# Mutating a minibinder against the MutL C-terminal domain

The target is a bacterial MutL C-terminal dimerisation domain-containing protein.

Target sequence: MVNEKFIDAVDRAKLYVSKLASQKNDYSDSIDVNKIWQLNNAYIVSPVKSGIVIIDQKLAHQRILYERAINMLQNSSSSLPLSQTILFPVELKFSSHDYSNLLDALPFLNRIGFDLIKNETDSVVLESIPTDMLRGNEAKIISKILINFMSLLKNNMSKEKAIALSFSKHACIKHGDSLDNNEMVEIVNRLFGTKDPFICPQGRPSIIRIPINEIKAKF

Starting binder sequence: MSWAERVRYFKDLFIELNRREGDEEYARQLEESGIEAYLIFLLDEEERAALEAIIEDLEEVYDDLQ

A model of the two together, with the target as the first chain:
Amino acid sequence: MVNEKFIDAVDRAKLYVSKLASQKNDYSDSIDVNKIWQLNNAYIVSPVKSGIVIIDQKLAHQRILYERAINMLQNSSSSLPLSQTILFPVELKFSSHDYSNLLDALPFLNRIGFDLIKNETDSVVLESIPTDMLRGNEAKIISKILINFMSLLKNNMSKEKAIALSFSKHACIKHGDSLDNNEMVEIVNRLFGTKDPFICPQGRPSIIRIPINEIKAKF
Amino acid sequence: MSWAERVRYFKDLFIELNRREGDEEYARQLEESGIEAYLIFLLDEEERAALEAIIEDLEEVYDDLQ
């Protein structure tokens, strides 16, 4: 029983959403990379036309890494190098239980930029890591990824999604990490190149806004 | 009901009504969009009020279909 009232209500809702989608796209155009700064080694702050935008650097980087990993896992033609070579390859040793879990994850880890090569008993050699992963603590990060990956599989998550979530959570920059201007600009540019810049993969907001009228109301 | 719950309710209702209108492609695009997070976290007071009015209009026409 679709009538004119039904169509008009749906059309008004479509118009509303269309307006907001246009405003959503304006955020990337409104951020002036010459006016951004880091707050508390945790947040990237920018003035915008309608107030202040605050980007959580950890949650933003999780979104960036997540979508990059999903793209690498779903697009085999992009298997060429999104990795950085480690000058001195690192041997990573695991318990037999953890090694079995590593073998289950290994094809996916290789696809997202970890060059892990099977070695002797219960070990692998790490020769490369993804380009946007910081060097240092690779063994600890890979171990955390494996634990989180196996936990997510128990919840009937696909292997691709589970590895992308685990990677993004554990390989991202953290609160407390100092960022220079180039690093902040890179985060902002890459975040707004993602399909969903406003939410991290775990469902928390990566970006918030303080409207100018809320600021005015404080004085 | 929290604002996040209200937005998810809107999304579900709006998807359903688009399917009943026969616009399956728009419904699919809505499910795959990032608009839910934008609506939850980035609206100002006037935009939230406008969304609430939209929800009430959609509820009325949905109830008329029952």

All structures and binding effects described here, however plausible, are computed rather than measured.

## Helix 1 and the site around target Phe198

The starting binder is the first template. Its first mutant combines Leu17Glu and Arg20His in helix 1, where Leu17 rests on target Phe6 and Arg20 grazes target Val2 and Phe6. There is reason to expect that these mutations make binding much weaker. No reliable complex emerges, perhaps because a carboxylate is a poor partner for a nonpolar ring.

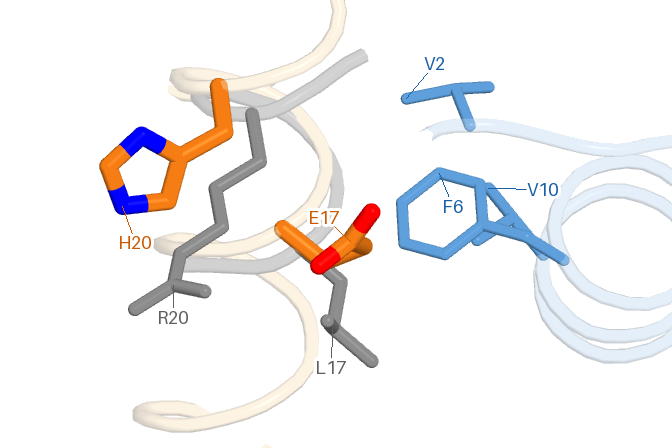
Leu17Glu and Arg20His, overlaid on the template's pose near target Val2, Phe6 and Val10, with old side chains gray, new ones orange and target residues blue. These views use one predicted model apiece and draw its polar contacts as dashes; the description keeps to bonds found in a majority of the models.

Next come Tyr38Phe in helix 3 and Leu42Met in the following loop. Tyr38 touches target Leu20, Lys24, Tyr27 and Phe198, while Leu42 touches target Phe198, Ile208 and Arg209. In terms of predicted binding, the pair is a large improvement and becomes the template. Phe38 adds target Gln23, and Met42 adds target Tyr27 and Ile207 while keeping a backbone hydrogen bond to Arg209. Flexible methionine may fill this hydrophobic site better, although the mutations cannot be credited separately.

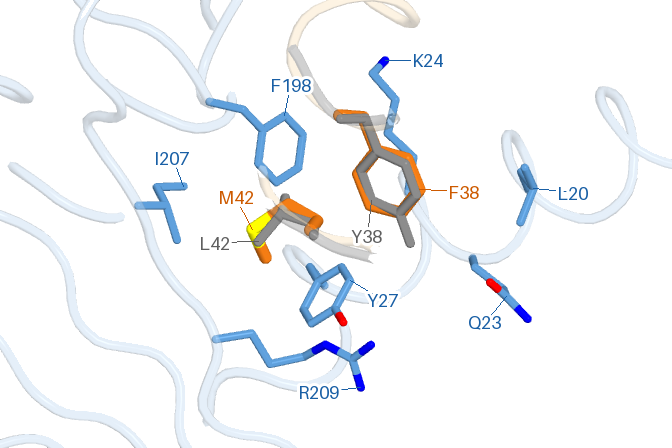
Tyr38Phe and Leu42Met among target Leu20, Tyr27, Phe198 and Ile207.

Arg20Tyr, Ala37Trp and Asp57Phe introduce aromatic rings. Besides Arg20's light contacts, they affect Ala37, against target Phe198 and Ile199, and Asp57 in helix 4, which forms a salt bridge with target Arg12. Binding is tentatively predicted to be reduced, so the template stays. Tyr20 hydrogen-bonds to the target's Met1 backbone, and Phe57 lies along target Lys5, Asp8, Ala9 and Arg12. These gains apparently cannot offset losing the salt bridge and position 37's contact with Phe198.

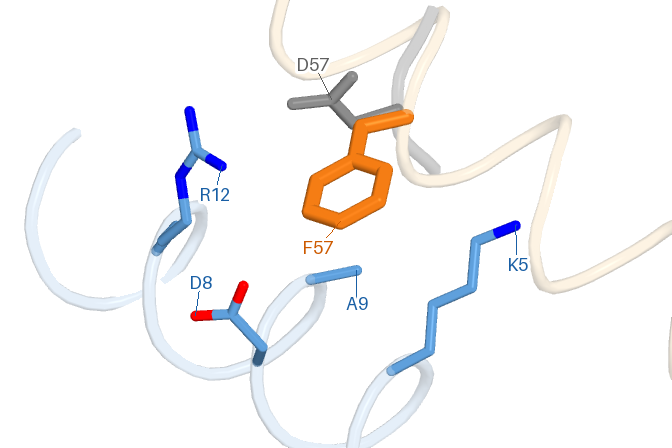
Asp57Phe beside target Lys5, Asp8, Ala9 and Arg12.

Glu21Lys and Gly34Lys add positive charge. Glu21, in helix 1, touches target Phe6 and pairs with target Lys14 but lies near target Asp11; Gly34, in helix 3, skims target Lys24, Lys195 and Asp196. If you make these mutations, predicted binding goes down, and neither is kept. Lys21 pairs with Asp11 but now approaches Lys14, seemingly trading one repulsion for another. Lys34 meets Lys195, and binder Asp44 and Asp64 lose their salt bridges.

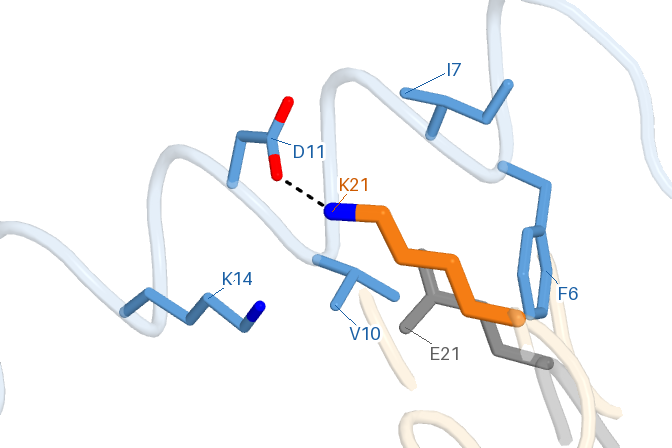
Glu21Lys near target Phe6, Asp11 and Lys14.

Phe10Leu and Leu39Ser alter residues that lean on target Val17 and Leu20, respectively. There is reason to expect much weaker binding, and the mutant is dropped. The binder cannot be placed with confidence. Smaller side chains, one of them polar, probably leave this hydrophobic stretch poorly covered.

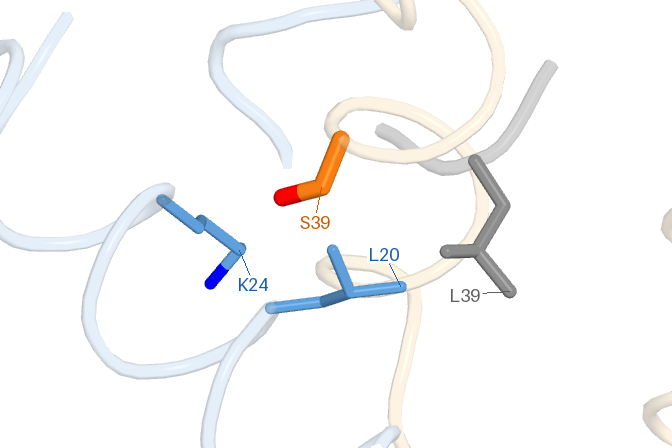
Leu39Ser, overlaid on the template's pose beside target Leu20 and Lys24.

Ala37Lys accompanies Leu65Met. Ala37 sits against target Phe198 and Ile199, and Leu65, at the end of helix 4, against target Met1 and Phe6. The computed result is a large step backward from the template. Lys37 retains only Ile199, and Met65 only Phe6, suggesting that the longer side chains fit less snugly.

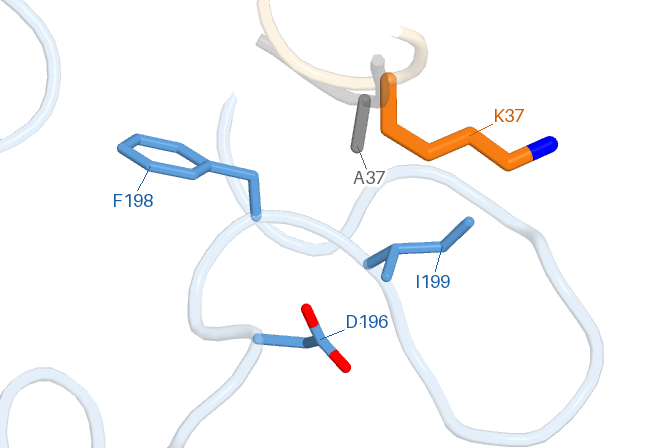
Ala37Lys near target Asp196, Phe198 and Ile199.

## Along the target's N-terminal helix

Gly34Trp, Leu58Phe and Val61Trp add bulk. Gly34 makes only glancing contacts, but in helix 4 Leu58 covers target Ala9, Val10 and Ala13, and Val61 covers target Lys5, Phe6 and Ala9. Predicted binding is, tentatively, much reduced, and the template stands. No dependable arrangement is found, plausibly because large rings crowd closely fitting surfaces.

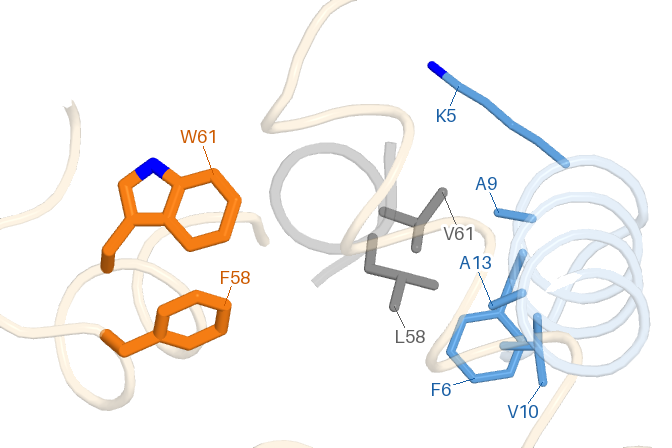
Leu58Phe and Val61Trp, overlaid on the template's pose near target Phe6, Ala9, Val10 and Ala13.

Phe14Met and Leu39Met follow. Phe14, in helix 1, contacts target Ala13, Lys14 and Val17, and Leu39 contacts target Leu20. If you make both mutations, predicted binding goes up, giving a new template. Met14 gives up Val17 and Met39 keeps Leu20, while binder Phe10 gains target Ala13 and binder Ile35 gains target Leu20 and Lys24. The methionines may let their neighbors settle closer. Binder Glu21 loses both its salt bridge and its nearby like charge.

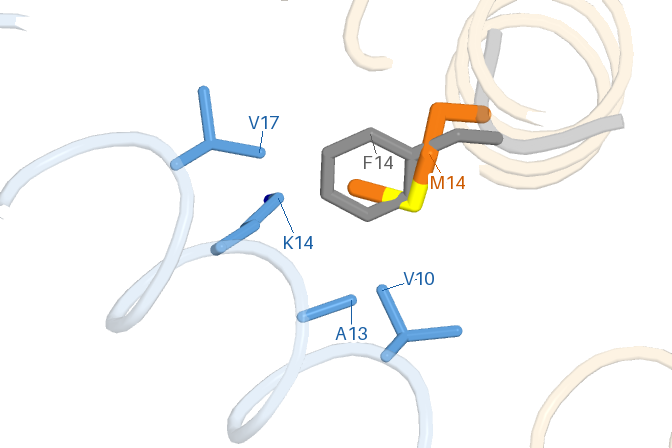
Phe14Met beside target Ala13, Lys14 and Val17.

Glu21Arg and Val61Glu change residues that both touch target Phe6, with Val61 also against target Lys5 and Ala9. There is reason to expect weaker binding, so neither is retained. Arg21 forms salt bridges with target Asp8 and Asp11, though near Lys14, and Glu61 forms one with target Arg12. Both leave Phe6, as do binder Leu17 and Leu65. New ion pairs seem a poor exchange for burying that ring.

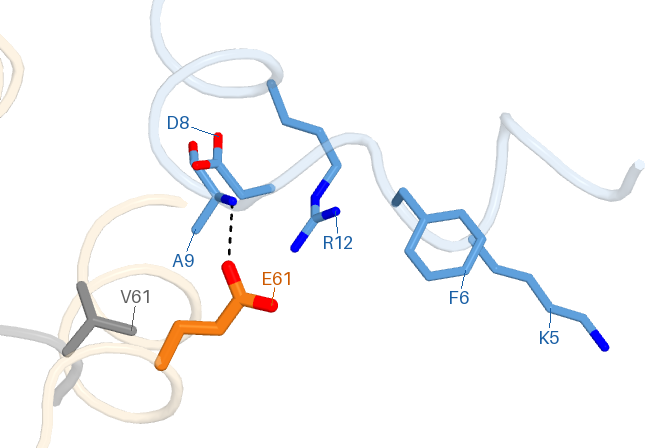
Val61Glu near target Phe6, Asp8, Ala9 and Arg12.

## Helix 3 and its neighbors

Gly34Pro and Ala37Glu alter the stretch that skims target Asp196 and touches target Phe198 and Ile199. In terms of predicted binding, this is a large step backward, and the template is unchanged. Pro34 remains marginal, while Glu37 loses Phe198, as tryptophan and lysine do. Position 37 may suit only a small residue, and proline may also strain the helix.

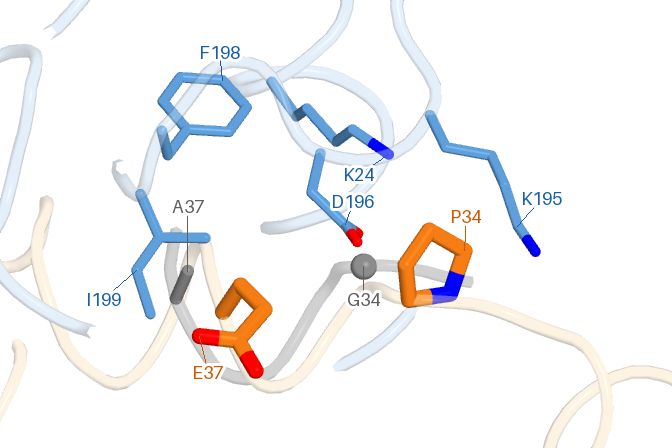
Gly34Pro and Ala37Glu near target Lys195, Asp196, Phe198 and Ile199.

Ile35Ala and Glu47Asp shorten side chains. Ile35 contacts target Leu20, Ala21 and Lys24; Glu47, early in helix 4, forms a backbone hydrogen bond with target Tyr16 and a salt bridge with target Arg209. Binding is tentatively modelled as much reduced, and the mutant is set aside. Ala35 makes no lasting contact, Asp47 pairs with target Lys19 instead, and binder Met42 loses its hydrogen bond to Arg209. Reach appears to matter even when charge is conserved.

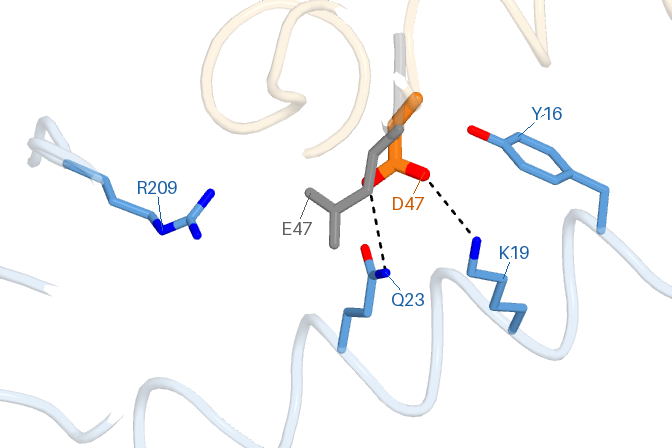
Glu47Asp among target Tyr16, Lys19, Gln23 and Arg209.

Glu21Arg returns with Phe38Trp. Glu21 touches target Phe6, and Phe38 now touches target Gln23, Lys24 and Phe198. If you make these mutations, predicted binding falls sharply, so the template remains. Arg21 again pairs with target Asp11 close to target Lys14. Trp38 exchanges Phe198 for target Tyr27, perhaps being too large to bridge the target's helix and loop in the same way.

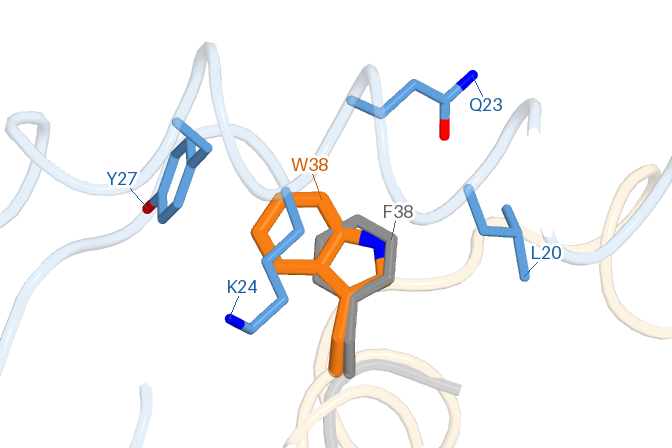
Phe38Trp near target Gln23, Lys24 and Tyr27, with the template overlaid on the new pose.

Another mutant carries Met14Tyr, Asp23Glu and Phe38Gln. Met14 touches target Ala13 and Lys14, the loop residue Asp23 pairs with that lysine, and Phe38 lies against target Gln23, Lys24 and Phe198. There is reason to expect stronger binding, and this becomes the template. Tyr14 recovers target Val17 and hydrogen-bonds to the Lys14 backbone. Gln38 keeps Phe198 and hydrogen-bonds to target Gln23 and the Leu20 backbone, while binder Phe41 gains a main-chain hydrogen bond with target Arg209. Glu23 makes no stable contact, so hydrogen bonding combined with packing is the likelier source of the gain.

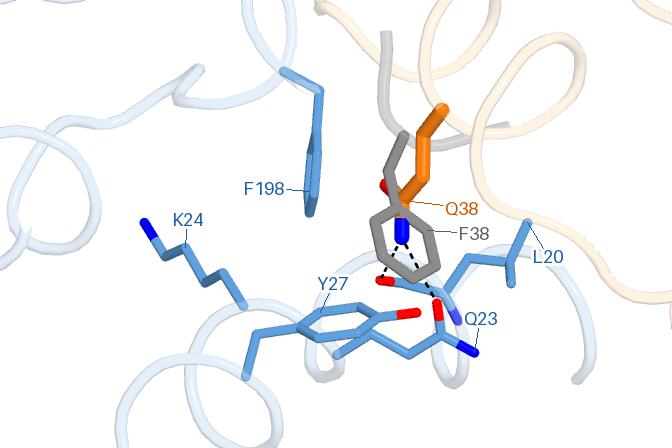
Phe38Gln among target Leu20, Gln23 and Phe198.

Tyr14Ala and Gln38Arg replace the residues just found hydrogen-bonding to target Lys14, Leu20 and Gln23. In terms of predicted binding, they are a large step backward and are discarded. Ala14 no longer engages the target. Arg38 still hydrogen-bonds but leaves target Phe198, and binder Asp44 loses target Arg209 and Pro211. Hydrogen bonds alone apparently cannot replace the lost packing.

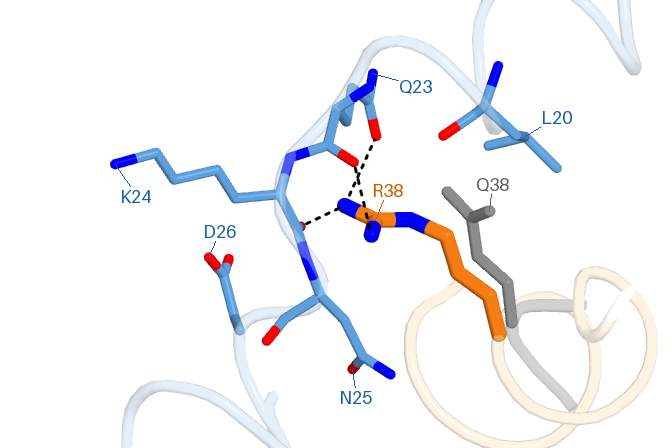
Gln38Arg near target Leu20, Gln23 and Lys24, with the template overlaid on the new pose.

## Helix 4 and the preceding loop

Ala50Val and Leu51Val change residues that lie against target Tyr16. Predicted binding is tentatively reduced, and the template is kept. Both valines still touch Tyr16, but binder Leu43 loses target Leu20, binder Glu47 its bond to Tyr16, and binder Arg48 its salt bridge with target Glu214. Valine branches near the backbone and is less suited to helices, which may shift this segment.

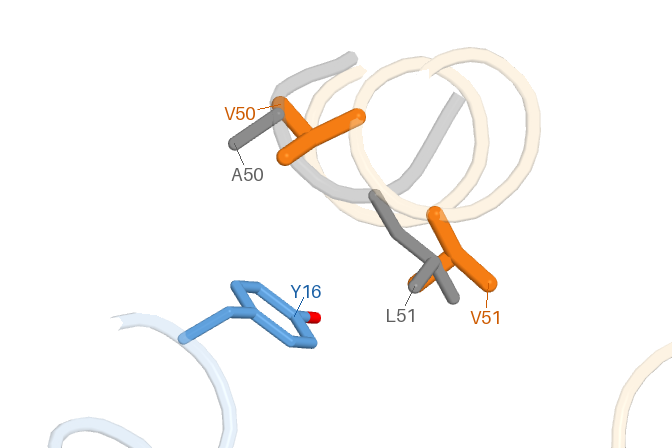
Ala50Val and Leu51Val against target Tyr16.

Leu51Val is then paired with Leu65Met, altering contacts with target Tyr16 and Phe6, respectively. If you make this pair, predicted binding goes down steeply, and neither is adopted. Val51 keeps Tyr16, but the same Leu43 and Arg48 contacts disappear, implicating the shared mutation. Met65 slips off the target, suggesting that leucine secures this end better.

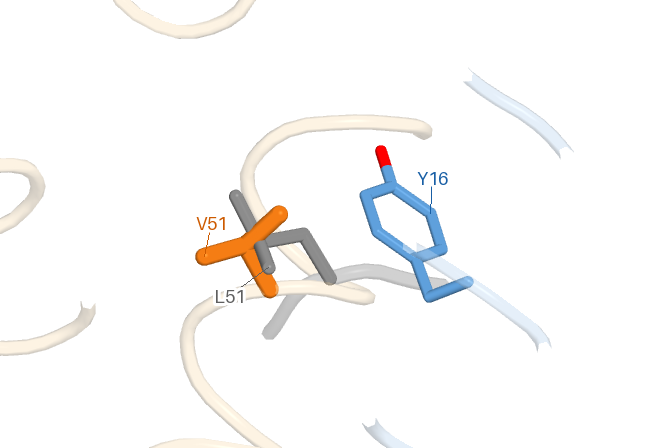
Leu51Val against target Tyr16.

Leu58Glu, Glu60Asn and Leu65Lys affect the leucines covering target Ala9, Val10, Ala13 and Phe6, and the glutamate paired with target Lys5. There is reason to expect far weaker binding, so the template holds. No convincing complex forms, probably because charges now face nonpolar surface and the Lys5 salt bridge is no longer possible.

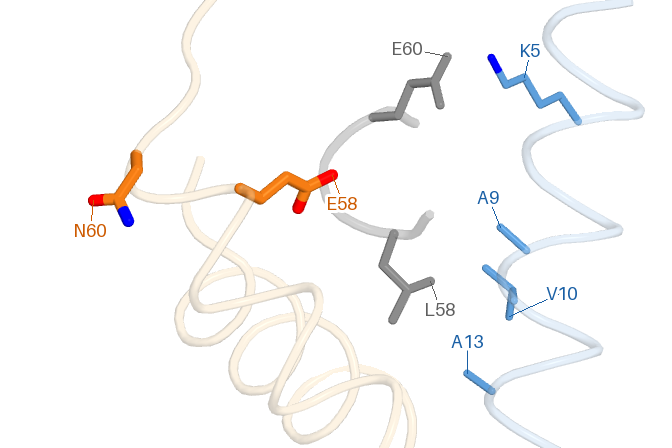
Leu58Glu and Glu60Asn, overlaid on the template's pose near target Lys5, Ala9, Val10 and Ala13.

Tyr14Leu comes with Met42Val. Tyr14 spans target Ala13, Lys14 and Val17, while Met42 reaches target Tyr27, Phe198 and Ile207 through Arg209. In terms of predicted binding, this is a large step backward from the template. Leu14 keeps only Ala13, and Val42 only Tyr27 and Phe198, with both positions losing their hydrogen bonds. The replacements are hydrophobic but probably too short.

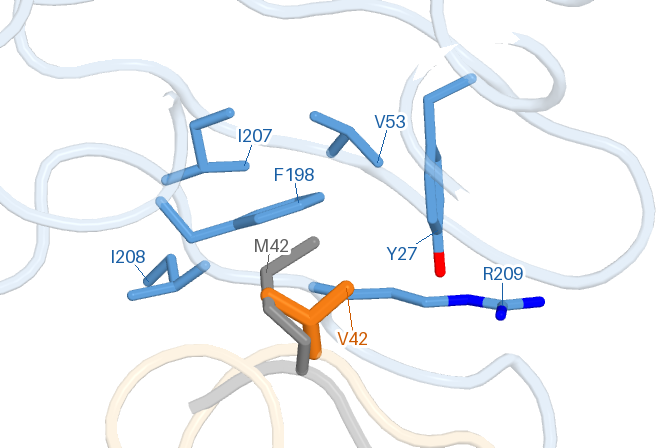
Met42Val among target Tyr27, Phe198, Ile207, Ile208 and Arg209.

## What the target asks of a binder

The best design is the template produced by Met14Tyr, Asp23Glu and Phe38Gln. Relative to the start, it carries Phe14Tyr, Asp23Glu, Tyr38Gln, Leu39Met and Leu42Met. It is predicted to bind much more strongly, with a confidently modelled interface.

Final binder sequence: MSWAERVRYFKDLYIELNRREGEEEYARQLEESGIEAQMIFMLDEEERAALEAIIEDLEEVYDDLQ

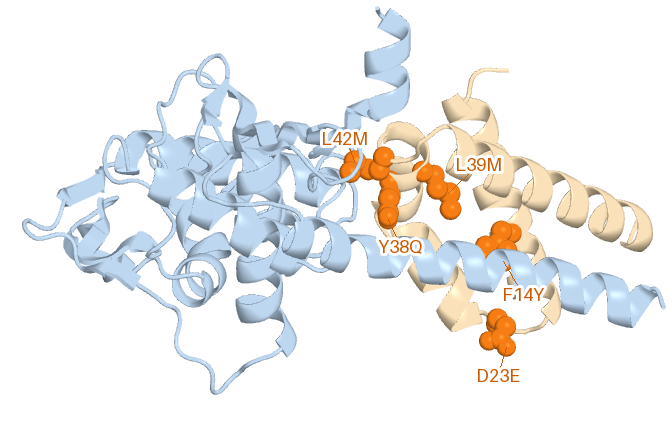
The final complex, with the target pale blue, the binder pale orange and side chains that differ from the start as orange spheres.

Because every mutant combines mutations, preferences at single positions remain inferences. The predictions favor hydrophobic cover along the target's N-terminal helix. Binder Leu17, Val61 and Leu65 surround target Phe6, and binder Leu58 covers target Ala9, Val10 and Ala13. Binder Ala50 and Leu51 meet target Tyr16, while binder Phe10, Ile35 and Met39 cover target Val17 and Leu20.

They also favor side chains that both pack and hydrogen-bond: tyrosine at binder position 14 and glutamine at 38. A long, flexible methionine at 42 reaches the target's Ile207–Arg209 strand, where the binder's backbone adds hydrogen bonds. Acidic binder residues at 44, 47, 57 and 60 complement target Arg209, Arg12 and Lys5.

The predictions disfavor charges on the nonpolar face, positive charge at binder position 21, larger residues at 34 and 37, and big rings at 58 and 61. Shortening binder residues 14, 35, 42, 47 or 51 is also best avoided, as is gaining a salt bridge at the cost of uncovering target Phe6 or Phe198.